Editing a nanobody against a Flavobacteriaceae glyoxalase

Target, a glyoxalase from Flavobacteriaceae (possibly one domain of it): MIENKISIRPNINNIGSLENKKPEEKFQNQTLRPIIKLQHDLLVAHFDYYLAKKKIPFLEFNDSKKNDTITNILKNDILFKTESRSFIIGHFTVDEYQIYLPMYNNINKRIMSMIKEKFLTVKRI

Starting nanobody: QVQLVESGGALVQPGGSLRLSCAASGFTVSSYIMRWYRQAPGKEREWVAGMLALSGQTSYEDSVKGRFTISRDDARNTVYLQMNSLKPEDTAVYYCNVYKSDDYWGQGTQVTVSS

A model of the two together, with the target as the first chain:
């Protein structure tokens, strides 16, 4: 039953060797990348809803302003940031959560960076 | 099962207009980003227009801005591309697209702009 959470995750192409990688890098490649890909549709819908709610004309912005807008939202809107991060963390198994906790600050930074990159795909989509 | 069916392609004179339709089934168009692409003979498929699901914001490839309009009818689960001031270089097969865990495409509809 626990392994069903992992079995729904997509394969990630071109993951390099994990030999001699820091634990955070290993966790990013083995756990975060598959979950981020799995949650692509929901993350995009979440950002789109935010744009609608806040009446932000995001697609009218140039690329620099689009990037700054996402950065400022994730910096300043703690509720949205926490919700977005929870879409990823909620897919951890209990064992993965135990691995994550000692690396909490570093992994959270990686999660938010990957989420920001996902939101940037909206700019021409 | 996701399906997209394009229609409305025709032969039209330069300066004319067409409206393309994309009837969707297996998902709700208002919940996903919907896009139009086109492919001219011997060319790669290129993005034309897109529409965000919830905010309804639209974006267009530069050569079609001001001439093409993407819209949708949520009650009919259908996406449209209104094409005005058509030029010979708009001649292509037009495809509807949605990304829902993977990309889905329709079979396309032929638009030909010619005297």
């Amino acid at each position: 039953m626990i392994e069903n959470k992992i079995s729904i995750r997509p394969n990630i192409n071109n993951i390099g060797s994990l030999e001699n990688k820091k634990p955070e890098e290993k966790f990013q490649n083995q756990t975060l990348r598959p979950i981020i890909k799995l949650q692509h549709d929901l993350l995009v819908a979440h950002f789109d809803y935010y744009l609608a709610k806040k009446k932000i004309p995001f697609l009218e912005f140039n690329d620099s302003k689009k990037n700054d807008t996402i950065t400022n939202i994730l910096k300043n809107d703690i509720l949205f940031k926490t919700e977005s991060r929870s879409f990823i963390i909620g897919h951890f198994t209990v064992d993965e959560y135990q691995i994550y906790l000692p690396m909490y600050n570093n992994i959270n930074k990686r999660i938010m960076s990957m989420i920001k990159e996902k939101f940037l795909t909206v700019k021409r989509i | 099962q996701v399906q997209l069916v394009e229609s409305g392609g025709a032969l039209v004179q330069p300066g004319g207009s067409l409206r393309l339709s994309c009837a969707a089934s297996g998902f709700t168009v208002s919940s996903y980003i919907m896009r139009w692409y086109r492919q001219a003979p011997g060319k790669e498929r290129e993005w034309v227009a897109g529409m965000l699901a919830l905010s309804g914001q639209t974006s267009y490839e530069d050569s079609v801005k001001g001439r093409f309009t993407i819209s949708r009818d949520d009650a009919r689960n259908t996406v449209y591309l209104q094409m005005n001031s058509l030029k010979p270089e708009d001649t292509a097969v037009y495809y509807c697209n949605v990304y829902k865990s993977d990309d889905y495409w329709g079979q396309g509809t032929q638009v030909t702009v010619s005297s």

The site is a mostly helical surface. The binder's CDR3 meets target H40 and D41, its CDR2 gathers around target D48 and the loop from I56 to L59, and its CDR1 lies against target V44 and the C-terminal I125. Numbering runs sequentially along each chain and follows no antibody scheme. Every structure and outcome here is a model's prediction, and none is a measurement. Each design is made from the best so far, the incumbent, and compared with it.

The first design carries S101E in CDR3, where the serine backbone hydrogen bonds to target D41. By the model, it is far less likely to bind than the start. No reliable pose emerges, plausibly because the edit sets one negative charge beside another.

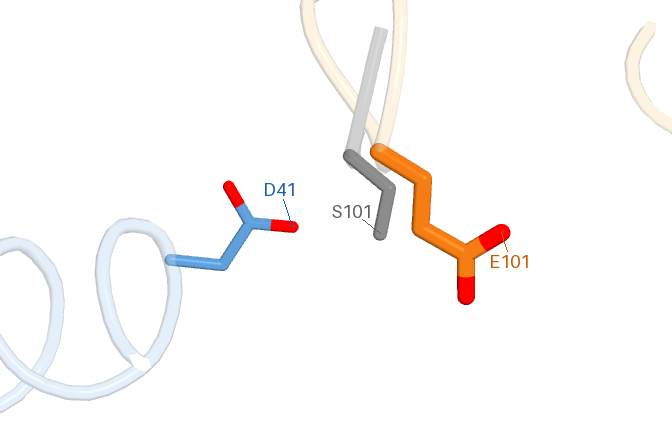
S101E overlaid on the earlier pose near target D41, with the old side chain gray, the new one orange and target residues blue. The close-ups each come from a single predicted structure, whose polar contacts are dashed; the text follows the consensus of the predictions, so the two can differ.

Q57W changes a CDR2 glutamine that hydrogen bonds to the backbone of target I56, F58 and L59 and rests against target P57 and L59. Predicted binding becomes much less likely, and the model cannot place the binder with confidence. A glutamine amide both donates and accepts hydrogen bonds, and a bulky indole probably cannot reproduce that fit to exposed backbone.

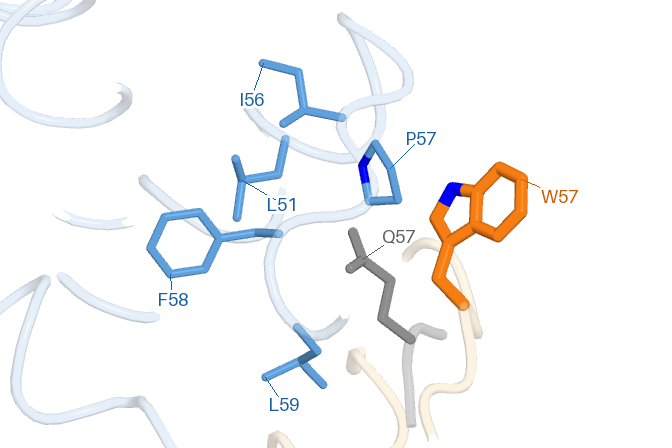
Q57W with target L51, I56, P57, F58 and L59.

S101D puts a shorter acid in place of the serine whose backbone bonds to target D41. The model rates this design less likely to bind. D101 keeps no stable contact, and the interface shifts. Binder R35 gains a salt bridge to target D41, and binder L52 and S59 find new partners, but binder L52, L54 and Y99 lose packing on target V122, D48 and H40, respectively. Charge repulsion again seems the likely cause.

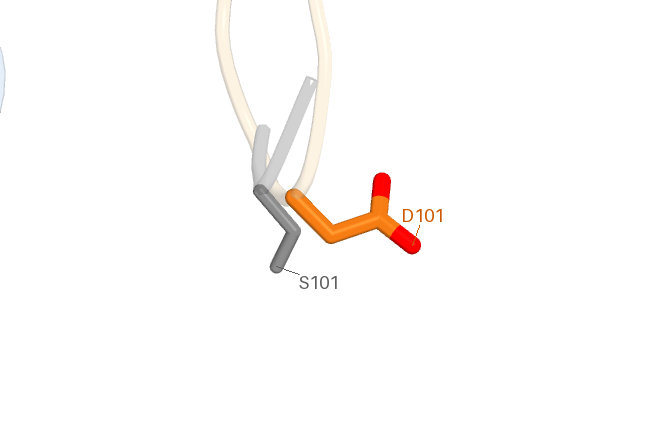
S101D, with the old binder overlaid on the new pose and no target residue near enough to draw.

R35I replaces a CDR1 arginine that leans on target I125. This design is more likely to bind, by the model, and becomes the incumbent. I35 keeps that contact. Binder I33 now reaches target V122 as binder L52 leaves it, and binder Y99 adds packing on target V44 and a hydrogen bond to target T121. A compact hydrocarbon probably suits this nonpolar patch better than a long, charged side chain.

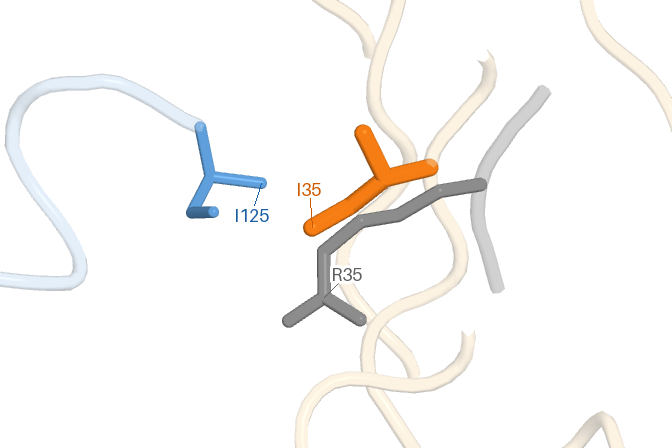
R35I beside target I125.

With R35I carried forward, L54N alters a CDR2 leucine that lies against target D48 and Y49 and bonds to D48 through its backbone. The modelled chance of binding drops sharply, with no dependable pose. Asparagine is close to leucine in size, so the loss of nonpolar surface is a likely explanation.

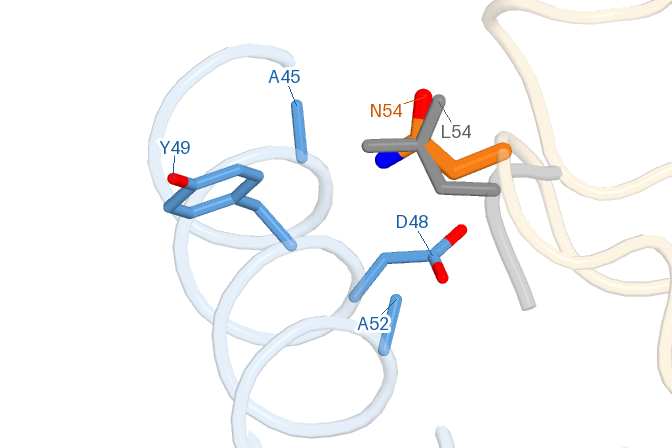
L54N on the earlier pose, with target A45, D48, Y49 and A52.

I33L moves the branch point of a CDR1 side chain touching target V44, V122 and I125. Binding is predicted to be less likely. Of those partners, L33 retains only I125, which suggests that shape matters here as well as hydrophobicity.

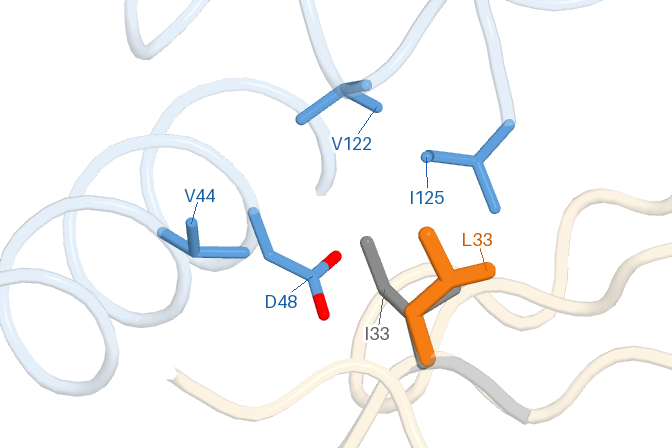
I33L with target V44, D48, V122 and I125.

S101D is now tried alongside R35I. In this incumbent, the serine hydrogen bonds to the backbone of target K37, touches target H40 and bonds through its own backbone to target D41. The design is far less likely to bind, by the model. It yields no trustworthy pose, consistent with an acid being unwelcome beside target D41 in either background.

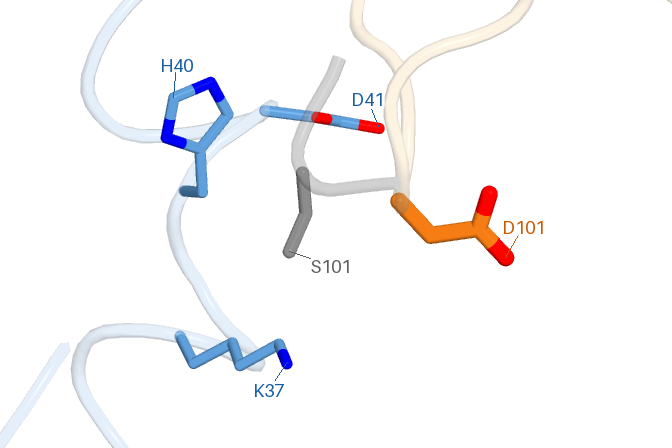
S101D on the earlier pose, with target K37, H40 and D41.

S59M lengthens a CDR2 serine that sits against target L59 and hydrogen bonds to the backbone of target I125. The model finds binding much less likely and settles on no clear arrangement. Methionine lacks the hydroxyl and may be too long for the space.

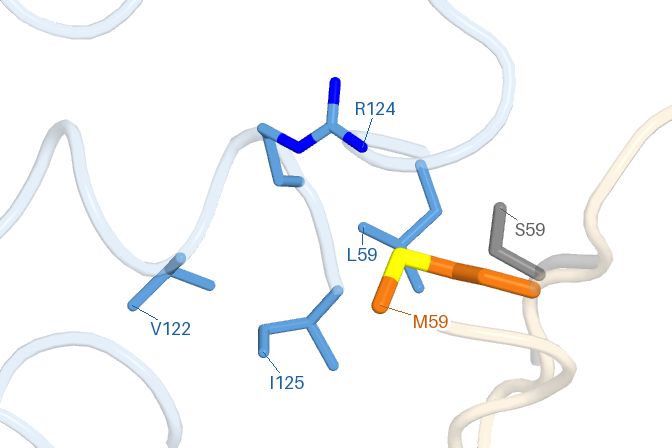
S59M on the earlier pose, with target L59, V122, R124 and I125.

I35F puts an aromatic ring where the binder's isoleucine meets target I125. The predicted likelihood of binding falls steeply. Without a reliable pose the reason is uncertain, but the ring may be too broad for a spot that suits a compact aliphatic group.

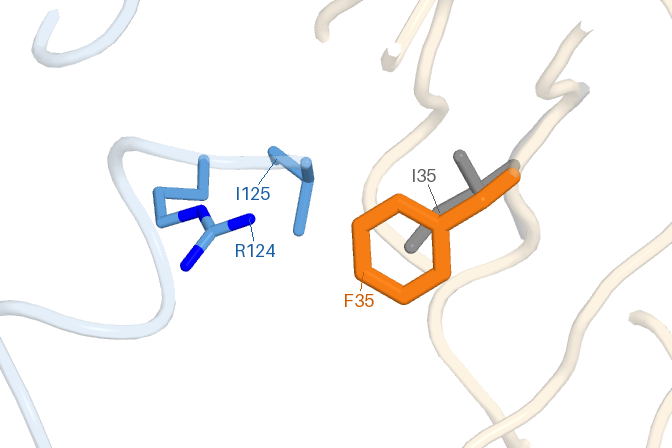
I35F with target R124 and I125.

S59Y returns to the serine between target L59 and I125, this time keeping a hydroxyl. This design is far less likely to bind in the model's view, and its placement is unresolved. Tyrosine holds its hydroxyl far from the backbone, so it may share methionine's problems of excess bulk and a lost short-range hydrogen bond.

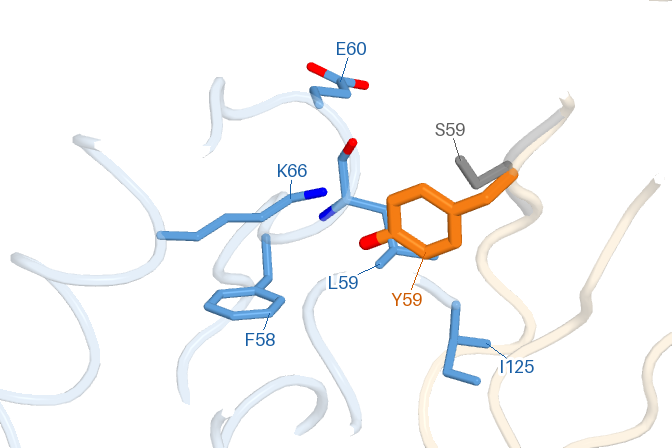
S59Y on the earlier pose, with target F58, L59, E60, K66 and I125.

G50Q adds a side chain to a CDR2 glycine that only grazes target I125. Modelled binding is much less likely, and no convincing complex forms. Light contact need not mean spare room, and the new side chain may crowd the target or the binder's own residues.

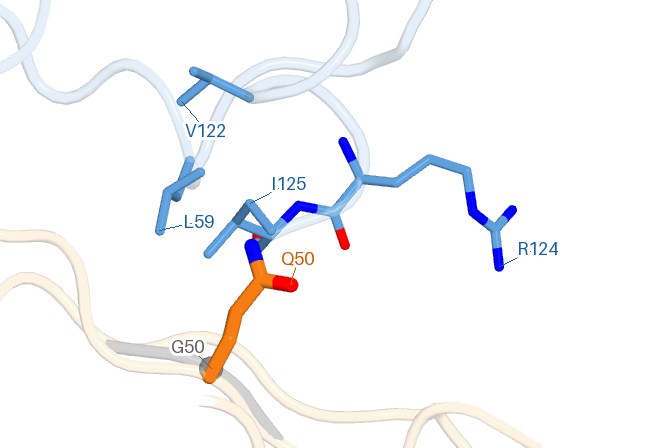
G50Q on the earlier pose, with target L59, V122, R124 and I125.

G50V tries a smaller, nonpolar group at the same glycine near target I125. It too is far less likely to bind, by the model, which offers no firm pose. With polar and nonpolar replacements faring alike, the position probably depends on glycine's small size or backbone freedom.

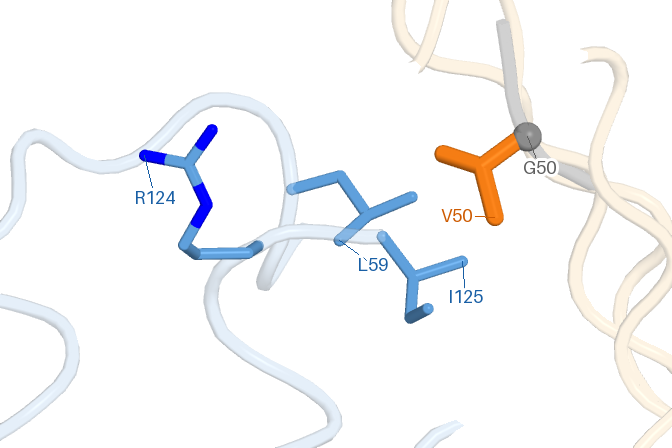
G50V on the earlier pose, with target L59, R124 and I125.

S101A removes the hydroxyl from the serine that contacts target K37, H40 and D41. The model judges the design more likely to bind, making R35I/S101A the incumbent. A101 gives up the hydrogen bond to the target K37 backbone but keeps the other contacts, while binder D102 gains a salt bridge with K37. A small, uncharged residue may let the loop settle into that pairing without repelling target D41.

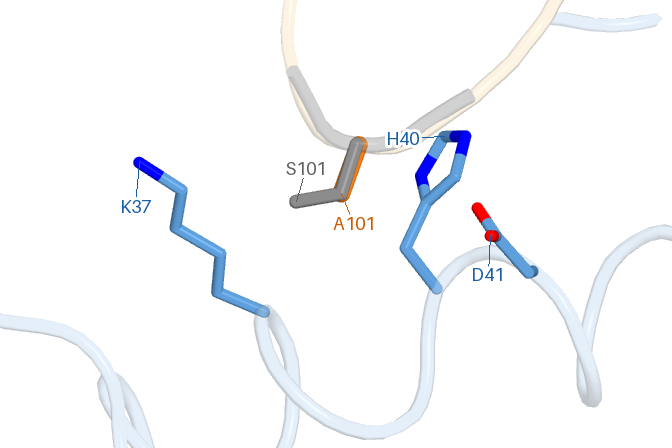
S101A with target K37, H40 and D41.

I33P places a proline where isoleucine touches target V44, V122 and I125. Predicted binding becomes more likely, and the edit joins the incumbent. P33 loses target V122 but holds I125 and, unlike leucine, V44. Binder W47, in the framework, gains a hydrogen bond to the target I125 backbone, while target D48 picks up packing from binder L52 and a bond from the binder S55 backbone. The compact, rigid ring may help these neighbours seat more closely.

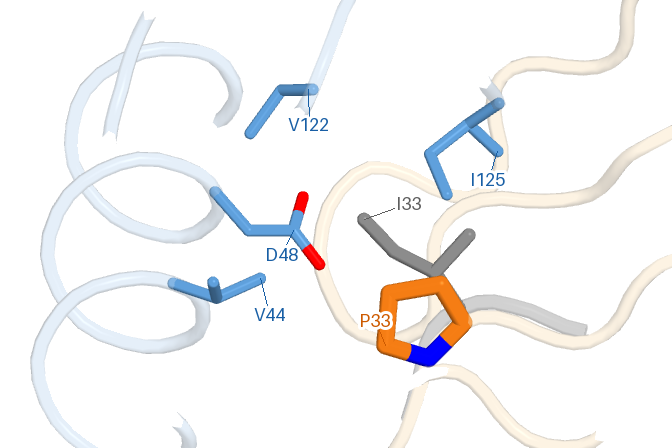
I33P with target V44, D48, V122 and I125.

D102Q neutralizes the CDR3 aspartate paired with target K37. By the model, the result is less likely to bind. Q102 has no lasting contact, binder I35 leaves target I125, and binder Y99 trades target V44 and T121 for D41. The salt bridge appears to help position more than its own loop.

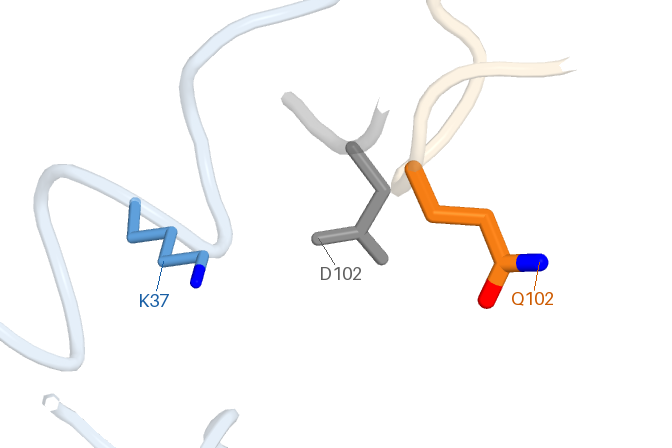
D102Q beside target K37.

L54V shortens the leucine lying across target A45, D48 and Y49. The design is about as likely to bind as the incumbent, by the model, so leucine stays. V54 loses target A45 but keeps the remaining packing and the backbone bond to D48. Set beside L54N, this suggests that nonpolar character matters more here than length.

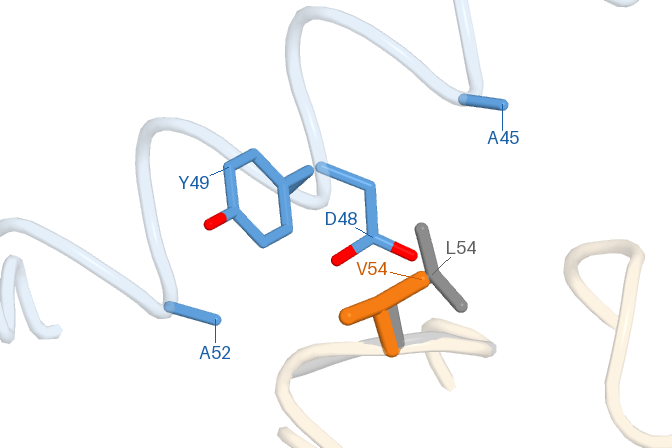
L54V with target A45, D48, Y49 and A52.

S55K replaces a CDR2 serine that bonds to target D48 through both backbone and side chain and touches target A52. The model makes binding less likely. K55 keeps only the A52 contact, and binder L52 also comes off target D48. No salt bridge appears despite the opposite charges, so this acid seems better served by short, well-placed donors.

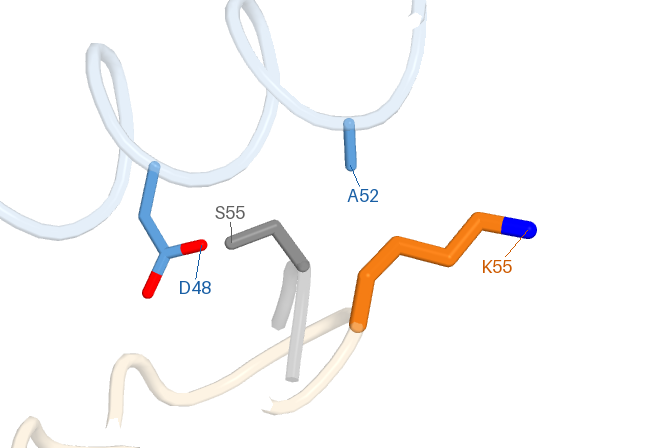
S55K with target D48 and A52.

K100P changes a CDR3 lysine that rests on target D41 and forms a salt bridge with it. Binding is far less likely in the prediction, which gives no credible pose. Proline removes the charge and restricts the backbone, and either effect could be responsible.

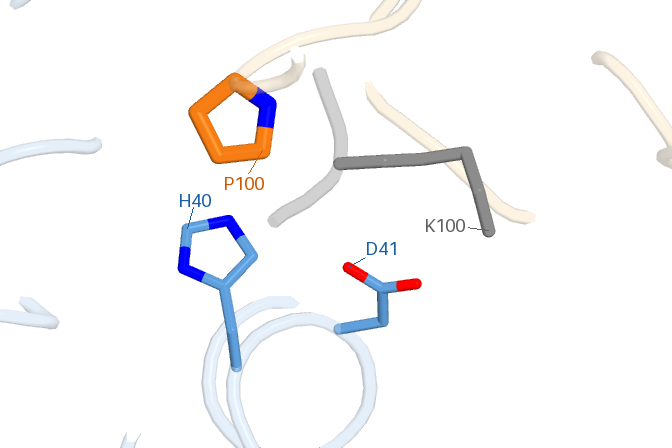
K100P on the earlier pose, with target H40 and D41.

Y32F takes the hydroxyl off a CDR1 tyrosine that touches target D41. The modelled likelihood of binding is essentially unchanged, and the incumbent stands. F32 makes the same contact, so the ring probably supplies what is needed.

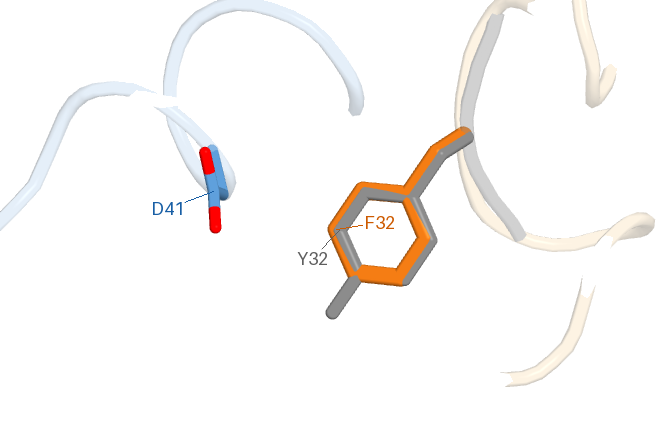
Y32F beside target D41.

The best design overall is I33P/R35I/S101A, which the model places confidently and rates far more likely to bind than the start.

Its sequence: QVQLVESGGALVQPGGSLRLSCAASGFTVSSYPMIWYRQAPGKEREWVAGMLALSGQTSYEDSVKGRFTISRDDARNTVYLQMNSLKPEDTAVYYCNVYKADDYWGQGTQVTVSS

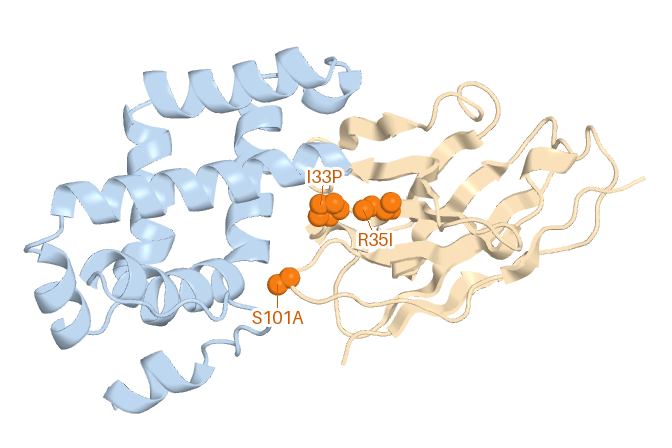
The whole final complex, with the target pale blue, the binder pale orange and the side chains of I33P/R35I/S101A as orange spheres.

The predictions favor a binder that covers target V44 and I125 with compact nonpolar side chains, here P33 and I35, supported by binder W47 and Y99. In CDR2, they favor backbone hydrogen bonds from positions 53 to 55 and the S55 hydroxyl converging on target D48, leucine or valine at 54, and the Q57 amide against the target's loop backbone. In CDR3, they favor matched charges, with binder K100 facing target D41, binder D102 facing target K37, and a small, neutral alanine at 101 between them. Either tyrosine or phenylalanine serves at binder position 32.

On the binder, the predictions argue against an acid at 101, added bulk at 50 or 59, a large aromatic at 35 or 57, leucine at 33, asparagine at 54, lysine at 55, proline at 100 and loss of the charge at 102.